An arginine juts from a helix of the tubulin alpha chain, offering a positively charged tip to acidic partners and a long stem to nonpolar ones. It marks the site on this target where an 83-residue helical minibinder is modelled. All structures and binding outcomes here are computed, and none comes from experiment.

Target sequence: MRECISIHIGQAGIQMGNSCWELYCLEHGFQPDGTIINDGSSLVDSSFGTFFSETGAGKYVPRAVFIDLEPTVVDEIRNGHYRQLYHPEQLISGKEDAANNYARGHYTIGKEIVDSVLDRMRKMADQCTGLQGFLIFHSFGGGTGSGFTSLLMERLSVDYGKKSKLEFSVYPAPQVSTAVVEPYNSILTTHTTLEHSDCSFMVDNEAIFDICKRNLDIERPSYTNLNRLIAQIVSSITASLRFDGALNVDLTEFQTNLVPYPRIHFPWSPTPLSFPPRRPITSSSPYQRSPTPALSRRTRW

Starting binder sequence: GLKEDALIDLYVVKKALYRDPESAAAVEAVIQQVKATDDPDEIRRIIRRATRDFARRFKERSTLPLARTVLLLIAFLRQYPDQ

Here is the predicted structure of the unmutated complex.
Amino acid sequence: MRECISIHIGQAGIQMGNSCWELYCLEHGFQPDGTIINDGSSLVDSSFGTFFSETGAGKYVPRAVFIDLEPTVVDEIRNGHYRQLYHPEQLISGKEDAANNYARGHYTIGKEIVDSVLDRMRKMADQCTGLQGFLIFHSFGGGTGSGFTSLLMERLSVDYGKKSKLEFSVYPAPQVSTAVVEPYNSILTTHTTLEHSDCSFMVDNEAIFDICKRNLDIERPSYTNLNRLIAQIVSSITASLRFDGALNVDLTEFQTNLVPYPRIHFPWSPTPLSFPPRRPITSSSPYQRSPTPALSRRTRW
Amino acid sequence: GLKEDALIDLYVVKKALYRDPESAAAVEAVIQQVKATDDPDEIRRIIRRATRDFARRFKERSTLPLARTVLLLIAFLRQYPDQ
Repeated sequence: MRECISIHIGQAGIQMGNSCWELYCLEHGFQPDGTIINDGSSLVDSSFGTFFSETGAGKYVPRAVFIDLEPTVVDEIRNGHYRQLYHPEQLISGKEDAANNYARGHYTIGKEIVDSVLDRMRKMADQCTGLQGFLIFHSFGGGTGSGFTSLLMERLSVDYGKKSKLEFSVYPAPQVSTAVVEPYNSILTTHTTLEHSDCSFMVDNEAIFDICKRNLDIERPSYTNLNRLIAQIVSSITASLRFDGALNVDLTEFQTNLVPYPRIHFPWSPTPLSFPPRRPITSSSPYQRSPTPALSRRTRW
Repeated sequence: GLKEDALIDLYVVKKALYRDPESAAAVEAVIQQVKATDDPDEIRRIIRRATRDFARRFKERSTLPLARTVLLLIAFLRQYPDQ
């Protein structure tokens, strides 16, 4: 199995992660406690094992870690609707933020926590039968989003050498956040992560905000709105890993007249550089077309 | 909330259908129906009808964007079930 471990770093990475894993649960039919949604549907031939590990008795846990240098954002997960989805060791927080300072995140505060993060990631990686690599979610700016991320990426290259690393990075939008992204922090992050990363998807938060406001008529888009749109885009990119071509879904609880989904095969490459530079908001990969029509027949439901 | 989530999901679906202009136009019509109401029950009915319509389209011509359309609409209905 080609497992992927997701790493959600800092406020933006964690909030993106909340939205992504909620969406993954809804797509794969999991309740907030990691058990099957009891809605009369069943999911067949789904490759959700690439993103979820089974702990026994039908309970599934995301292959994910959530990391912040201070506890506030991670504590919202610990006390939130999805608190039972995660093992407590996946939720890692420090006691002191990097105060929007790259050097504190990379050299001082970040160094106090990085070894414990790597130890917990090793435990997850040891449960994998064929770890493919890592998906790293963070923002540009902030000591955690930029400084700690680059430290962790350097250490992952040492510890996991040839495993792929794919980044999802967000620029803060001025209308949504009063925090100013330091140009120095952004420059340092770009330089360091490109050296240790196979591919980077850079999300223009201003473009996401404009879509919500101008195309969708949301007067004052919140972080929740932005993160849902981002999560839908991420879901499109990761769908080929999570749905191994065949999907059998019983839809009687929602719609008695829906037809079964045909089986769908999606090849996935961890370095698809031809997609992100031209379509920062694309929700799907046009070059990853469905297989032949024979795989879409009703018998695959 | 429910309305904003529906509009976000439908926008993503519409963009994924850029090479299928008839289906993209159908999604745009659904967007306009959702925009026209604040009633959560009506929005759920609109999405259920859209799910049925796109399930038929996928049965007639199986493409990745149509499969994603139906999956995302089902995920929305799982998040916002009837009371």

That arginine is the target's Arg228, and the starting binder surrounds it with Asp5, Ile8 and Asp9 from helix 1 and Gln79 from helix 4. Each round mutates the binder and compares the variant with the reference, the best design so far.

What happens with aspartate in place of Ala16 and valine in place of Leu77?

Result: Predicted binding is stronger, and both mutations enter the reference. Neither original residue has a lasting contact with the target. Asp16, on helix 1, now hydrogen bonds to target Ser236, while Val77, on helix 4, stays uninvolved. Binder Arg68 also gains hydrogen bonding to target Gln232. The added polar contacts may explain the gain, but neither mutation is tested alone.

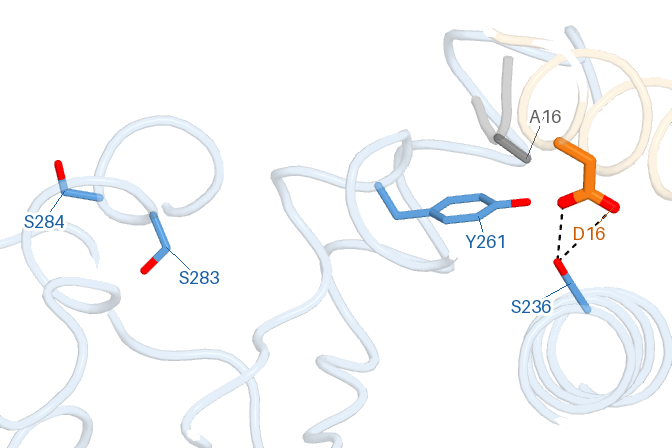
Aspartate in place of Ala16 near target Ser236 and Tyr261, with the old side chain gray, the new one orange and target residues blue. These views use one predicted model apiece and draw its polar contacts as dashes; the text follows the consensus of the predictions, so the two can differ.

How does the binder fare with glutamate in place of Leu72?

Result: Predicted binding is far weaker, so leucine stays. This helix 4 residue rests against target Gln232, whereas the variant cannot be placed reliably. Repulsion between the new negative charge and the target's nearby Glu27 is a plausible cause.

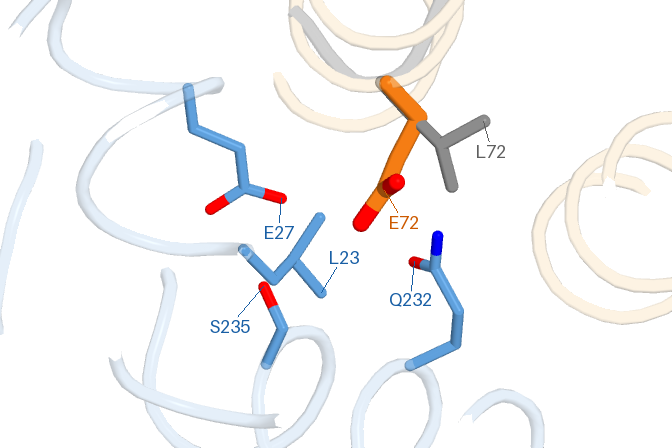
Glutamate in place of Leu72, overlaid on the reference pose beside target Leu23, Glu27 and Gln232.

What about lysine in place of Arg78?

Result: The mutation greatly weakens predicted binding and is dropped. From helix 4, Arg78 hydrogen bonds to the backbone of target Leu26 and Glu27 and forms a salt bridge with Asp39. No dependable binding mode emerges with lysine, which keeps the charge but probably cannot reproduce the bonding of arginine's broad guanidinium group.

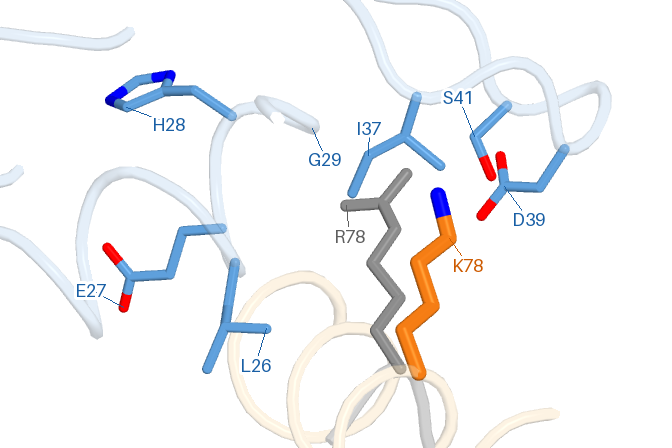
Lysine in place of Arg78, overlaid on the reference pose beside target Leu26, Glu27 and Asp39.

What does arginine in place of Tyr11 do?

Result: Predicted binding is much weaker, and the reference stands. The tyrosine on helix 1 lies against target Ile211, Asn215, Leu216 and Tyr261. The variant's position is uncertain, but a flexible, charged side chain seems poorly suited to this largely nonpolar patch.

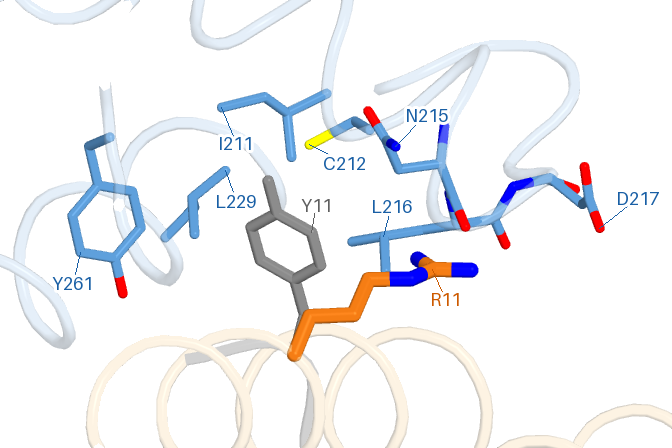
Arginine in place of Tyr11, overlaid on the reference pose beside target Ile211, Leu216 and Tyr261.

What follows from lysine in place of Ser62?

Result: This round gives stronger predicted binding, and Lys62 is carried forward. Neither side chain at this loop position touches the target consistently, so direct contacts do not explain the gain. Elsewhere, binder Phe58 meets target Leu43 and binder Leu64 meets target Phe243, while binder Arg78 loses its packing against target Leu26.

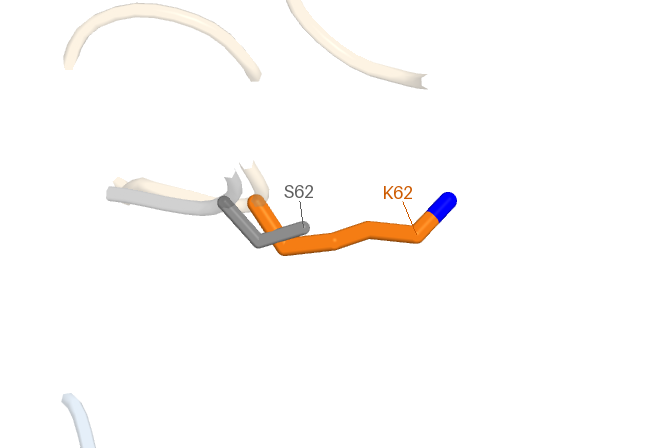
Lysine in place of Ser62, with no target residue close enough to be drawn.

How do phenylalanine in place of Leu64 and serine in place of Arg68 work together?

Result: The pair makes predicted binding far weaker, and neither is kept. On helix 4, Leu64 nestles among target Ala239, Ser240, Phe243 and Leu247, while binder Arg68 forms a salt bridge with target Glu27 and hydrogen bonds to Gln232 and Ser235. After mutation the binder shifts, Phe64 finds no stable partner, and Ser68 merely leans on target Ser236. Losing the polar network is a likely cost, though this round cannot separate the mutations.

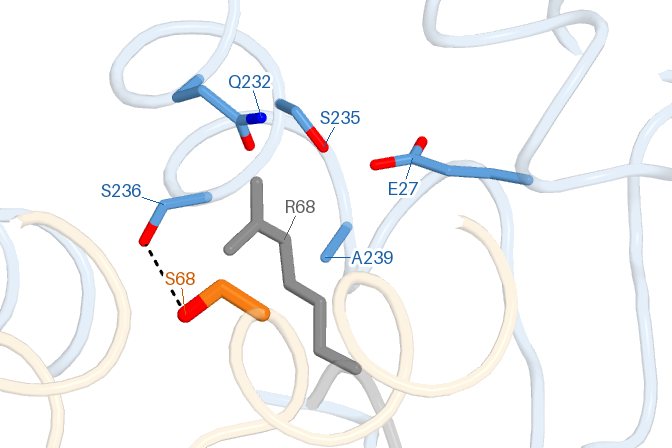
Serine in place of Arg68, near target Glu27, Gln232, Ser235 and Ser236.

What is the effect of serine in place of Glu4?

Result: Predicted binding is about the same, so Glu4 remains. Both residues touch target Ile218 from the start of helix 1. Serine adds a hydrogen bond to target Asn225 without evident benefit, perhaps because it only replaces bonding to water.

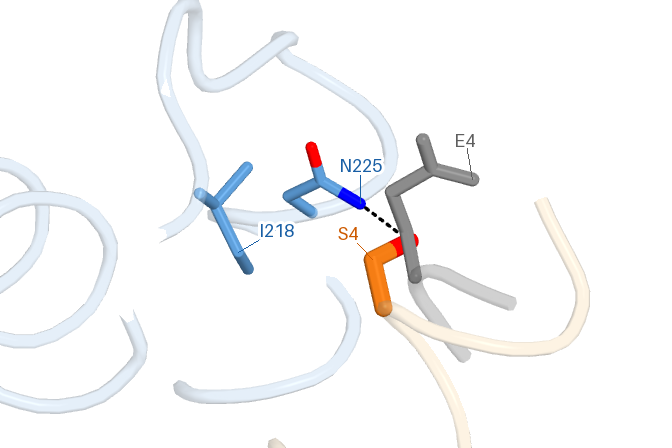
Serine in place of Glu4, near target Ile218 and Asn225.

And leucine in place of Ile8?

Result: Much weaker predicted binding leaves isoleucine in the reference. Ile8, on helix 1, fits among target Leu216, Ile218, Asn225, Arg228 and Leu229. Leucine loses Ile218 from that set, and the binder moves on the target. Since these side chains are equal in size and similarly hydrophobic, the position of the branch probably matters.

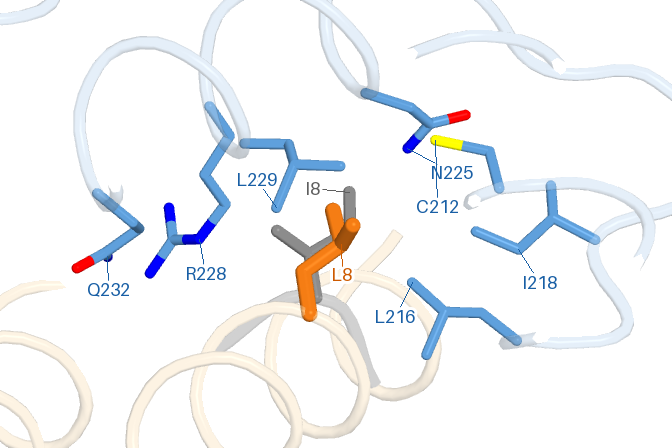
Leucine in place of Ile8, among target Leu216, Ile218, Arg228 and Leu229.

What happens with serine in place of Leu72?

Result: Predicted binding becomes stronger, and Ser72 joins the reference. Where leucine lies against target Glu27 and Gln232, serine hydrogen bonds to Gln232. Other contacts adjust: binder Ala67 reaches target Phe243, for example, while binder Leu64 leaves target Leu247. A small, neutral hydroxyl seems to suit this polar spot better than either leucine or the larger, charged glutamate.

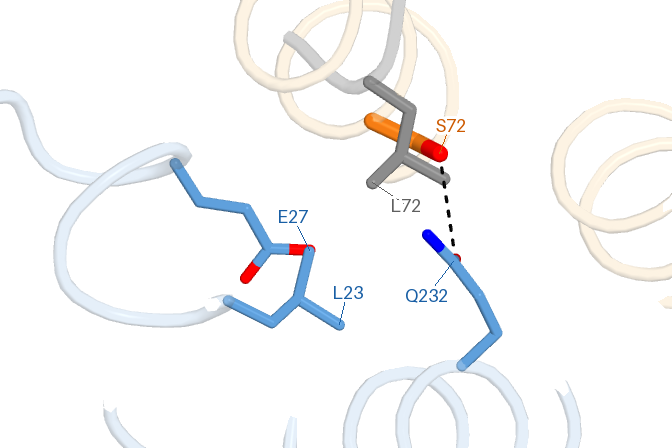
Serine in place of Leu72, near target Leu23, Glu27 and Gln232.

How does asparagine in place of Asp16 compare?

Result: There is little change in predicted binding, and aspartate stays. Asparagine preserves the hydrogen bond from helix 1 to target Ser236, and binder Arg68 gains one to the same serine. A negative charge therefore appears unnecessary here.

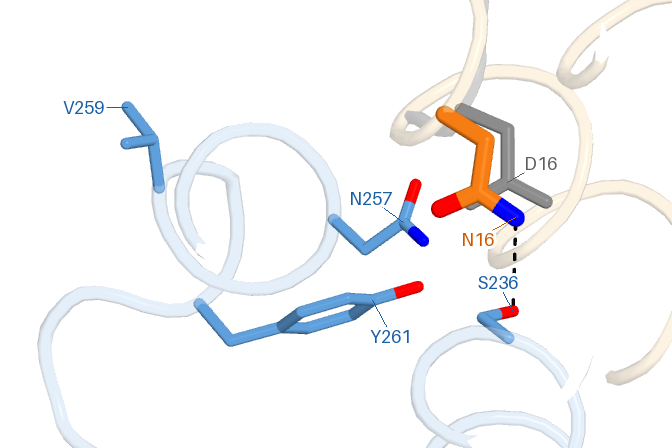
Asparagine in place of Asp16, near target Ser236, Asn257 and Tyr261.

What does phenylalanine in place of Leu64 do alone?

Result: Predicted binding holds roughly steady, and Leu64 is retained. The ring keeps leucine's contacts with target Ala239, Ser240 and Phe243, trading Asn257 for Leu247. This points to the loss of binder Arg68 as the main problem in the earlier pair, although the reference has since acquired Ser72.

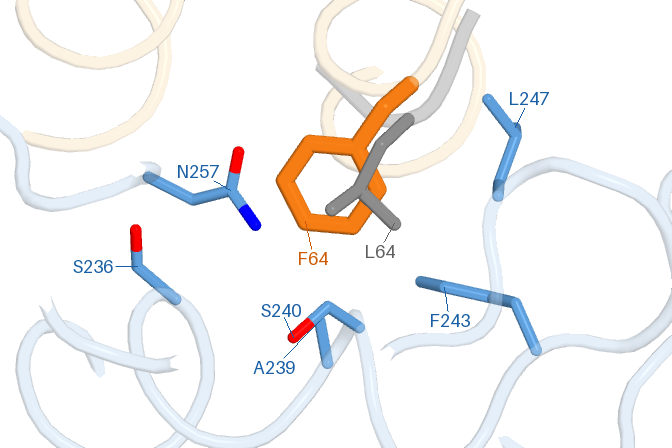
Phenylalanine in place of Leu64, near target Ala239, Ser240, Phe243 and Leu247.

What about tryptophan in place of Leu7?

Result: The variant has far weaker predicted binding and is set aside. Leu7, on helix 1, only grazes target Leu216, yet tryptophan leaves the binder without a convincing placement. So light a contact does not explain the loss, though the bulky ring may be hard to accommodate.

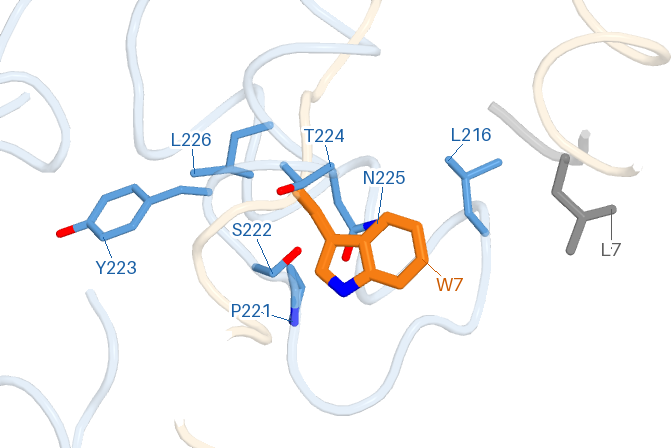
Tryptophan in place of Leu7, overlaid on the reference pose with target Leu216, Tyr223 and Asn225.

And phenylalanine in place of Leu7?

Result: Predicted binding is again far weaker, so leucine remains. Its glancing contact with target Leu216 gives way to a complex too uncertain to interpret. The two aromatic variants together suggest a limit on size or shape, either at the interface or within the binder.

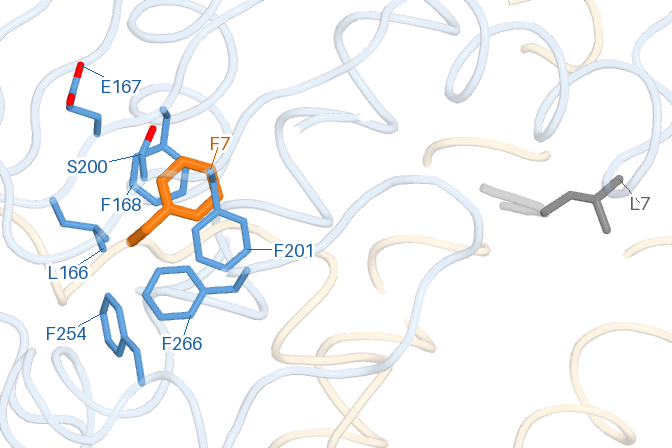
Phenylalanine in place of Leu7, overlaid on the reference pose with target Phe168, Phe201 and Phe254.

What comes of phenylalanine in place of Tyr11 with arginine in place of Ile74?

Result: Predicted binding is essentially unchanged, and neither mutation is adopted. Phe11 keeps target Ile211, Asn215 and Leu216 but loses Tyr261. On helix 4, Ile74 touches target Leu43, whereas Arg74 touches target Ser41. The ring at binder position 11 seems more important than its hydroxyl, though the mutations could offset each other.

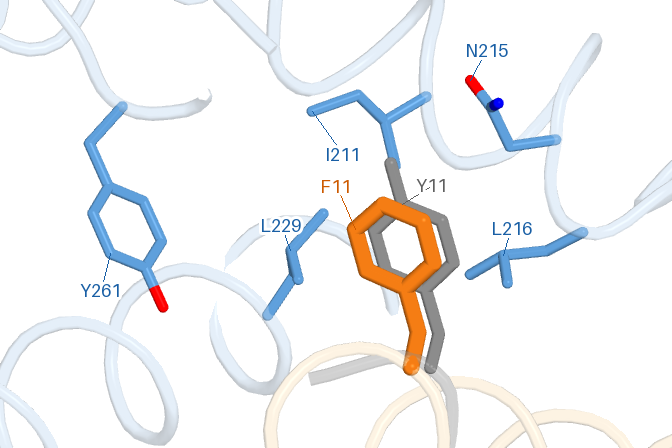
Phenylalanine in place of Tyr11, near target Ile211, Asn215, Leu216 and Tyr261.

How does the binder respond to glutamate in place of Lys15?

Result: Reversing the charge leaves predicted binding about level, and Lys15 stays. Lysine reaches from helix 1 to target Val259 and Tyr261, while glutamate touches only Tyr261. Neither forms a salt bridge with the target, which may explain the tolerance.

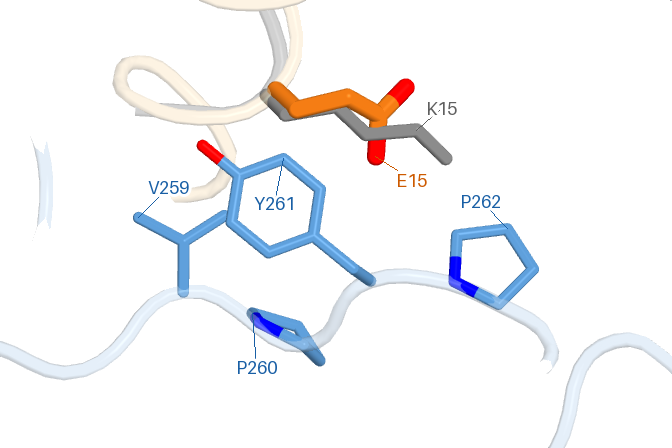
Glutamate in place of Lys15, near target Val259, Pro260 and Tyr261.

What happens with glutamate in place of Asp5 and lysine in place of Leu71?

Result: Predicted binding is similar, so the reference is kept. On helix 1, Glu5 preserves aspartate's salt bridge with target Arg228. On helix 4, Lys71 retains leucine's contacts with target Glu27 and Phe243 but loses Val44. Lysine's hydrocarbon stem may partly stand in for leucine.

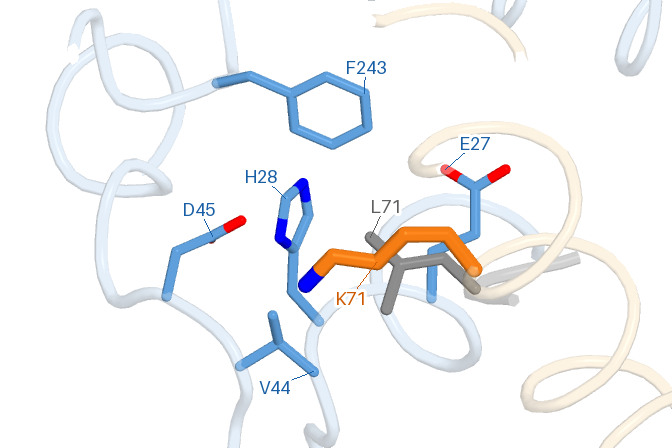
Lysine in place of Leu71, near target Glu27, Val44 and Phe243.

What is the effect of threonine in place of Asp9?

Result: Predicted binding hardly moves, and Asp9 remains. From helix 1, aspartate forms a salt bridge with target Arg228 and a hydrogen bond to Gln232. Threonine hydrogen bonds to Arg228 instead and still rests against Gln232. A neutral partner may suffice because binder Asp5 still offers the arginine a negative charge.

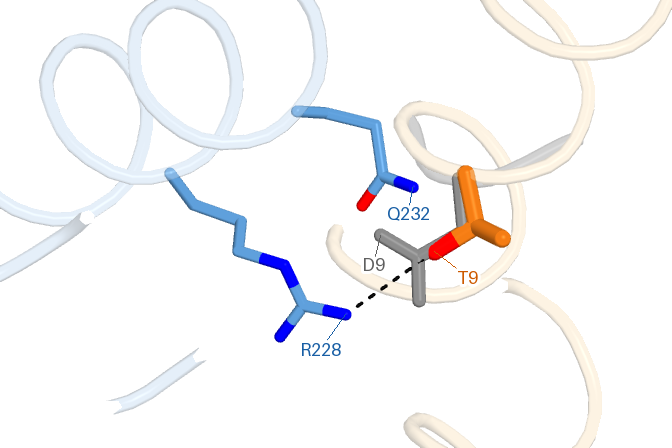
Threonine in place of Asp9, near target Arg228 and Gln232.

The best design overall carries aspartate in place of Ala16, lysine in place of Ser62, serine in place of Leu72 and valine in place of Leu77. Its predicted binding is far stronger than that of the start, and its interface is modelled with confidence.

Final binder sequence: GLKEDALIDLYVVKKDLYRDPESAAAVEAVIQQVKATDDPDEIRRIIRRATRDFARRFKERKTLPLARTVLSLIAFVRQYPDQ

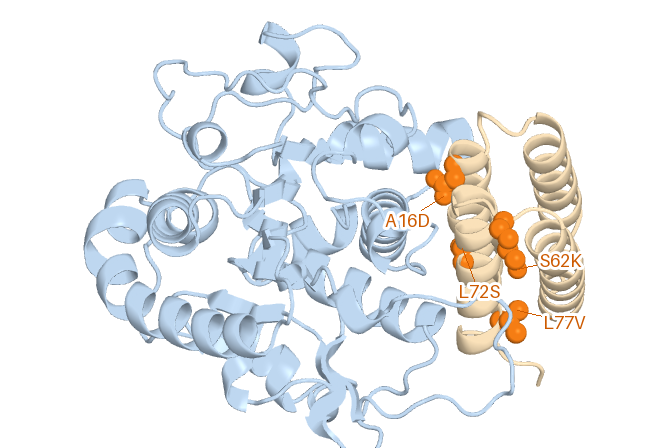
The whole final complex, with the target pale blue, the binder pale orange and side chains that differ from the start as orange spheres.

Against this target, the predictions favor closely fitted nonpolar packing from binder helix 1: isoleucine at position 8 and an aromatic ring at 11, both around target Leu216, with leucine at 7. They also favor polar partners for target Arg228, where either acid serves at binder position 5 and aspartate or threonine at 9. At position 16, aspartate or asparagine can bond to target Ser236.

On binder helix 4, the predictions favor arginine at 78 for the target's backbone and Asp39, and probably arginine at 68 for its Glu27, Gln232 and Ser235. Binder position 72 does best with a small, neutral serine, and 64 takes leucine or phenylalanine against target Phe243. Positions 4, 15, 71 and 74 tolerate the substitutions tried. The changes to avoid, for the sake of predicted binding, are aromatic bulk at 7, leucine at 8, arginine at 11, glutamate at 72, lysine at 78 and probably serine at 68. At positions 8 and 78, matching size or charge is not enough, and the shape of the side chain appears to count as well.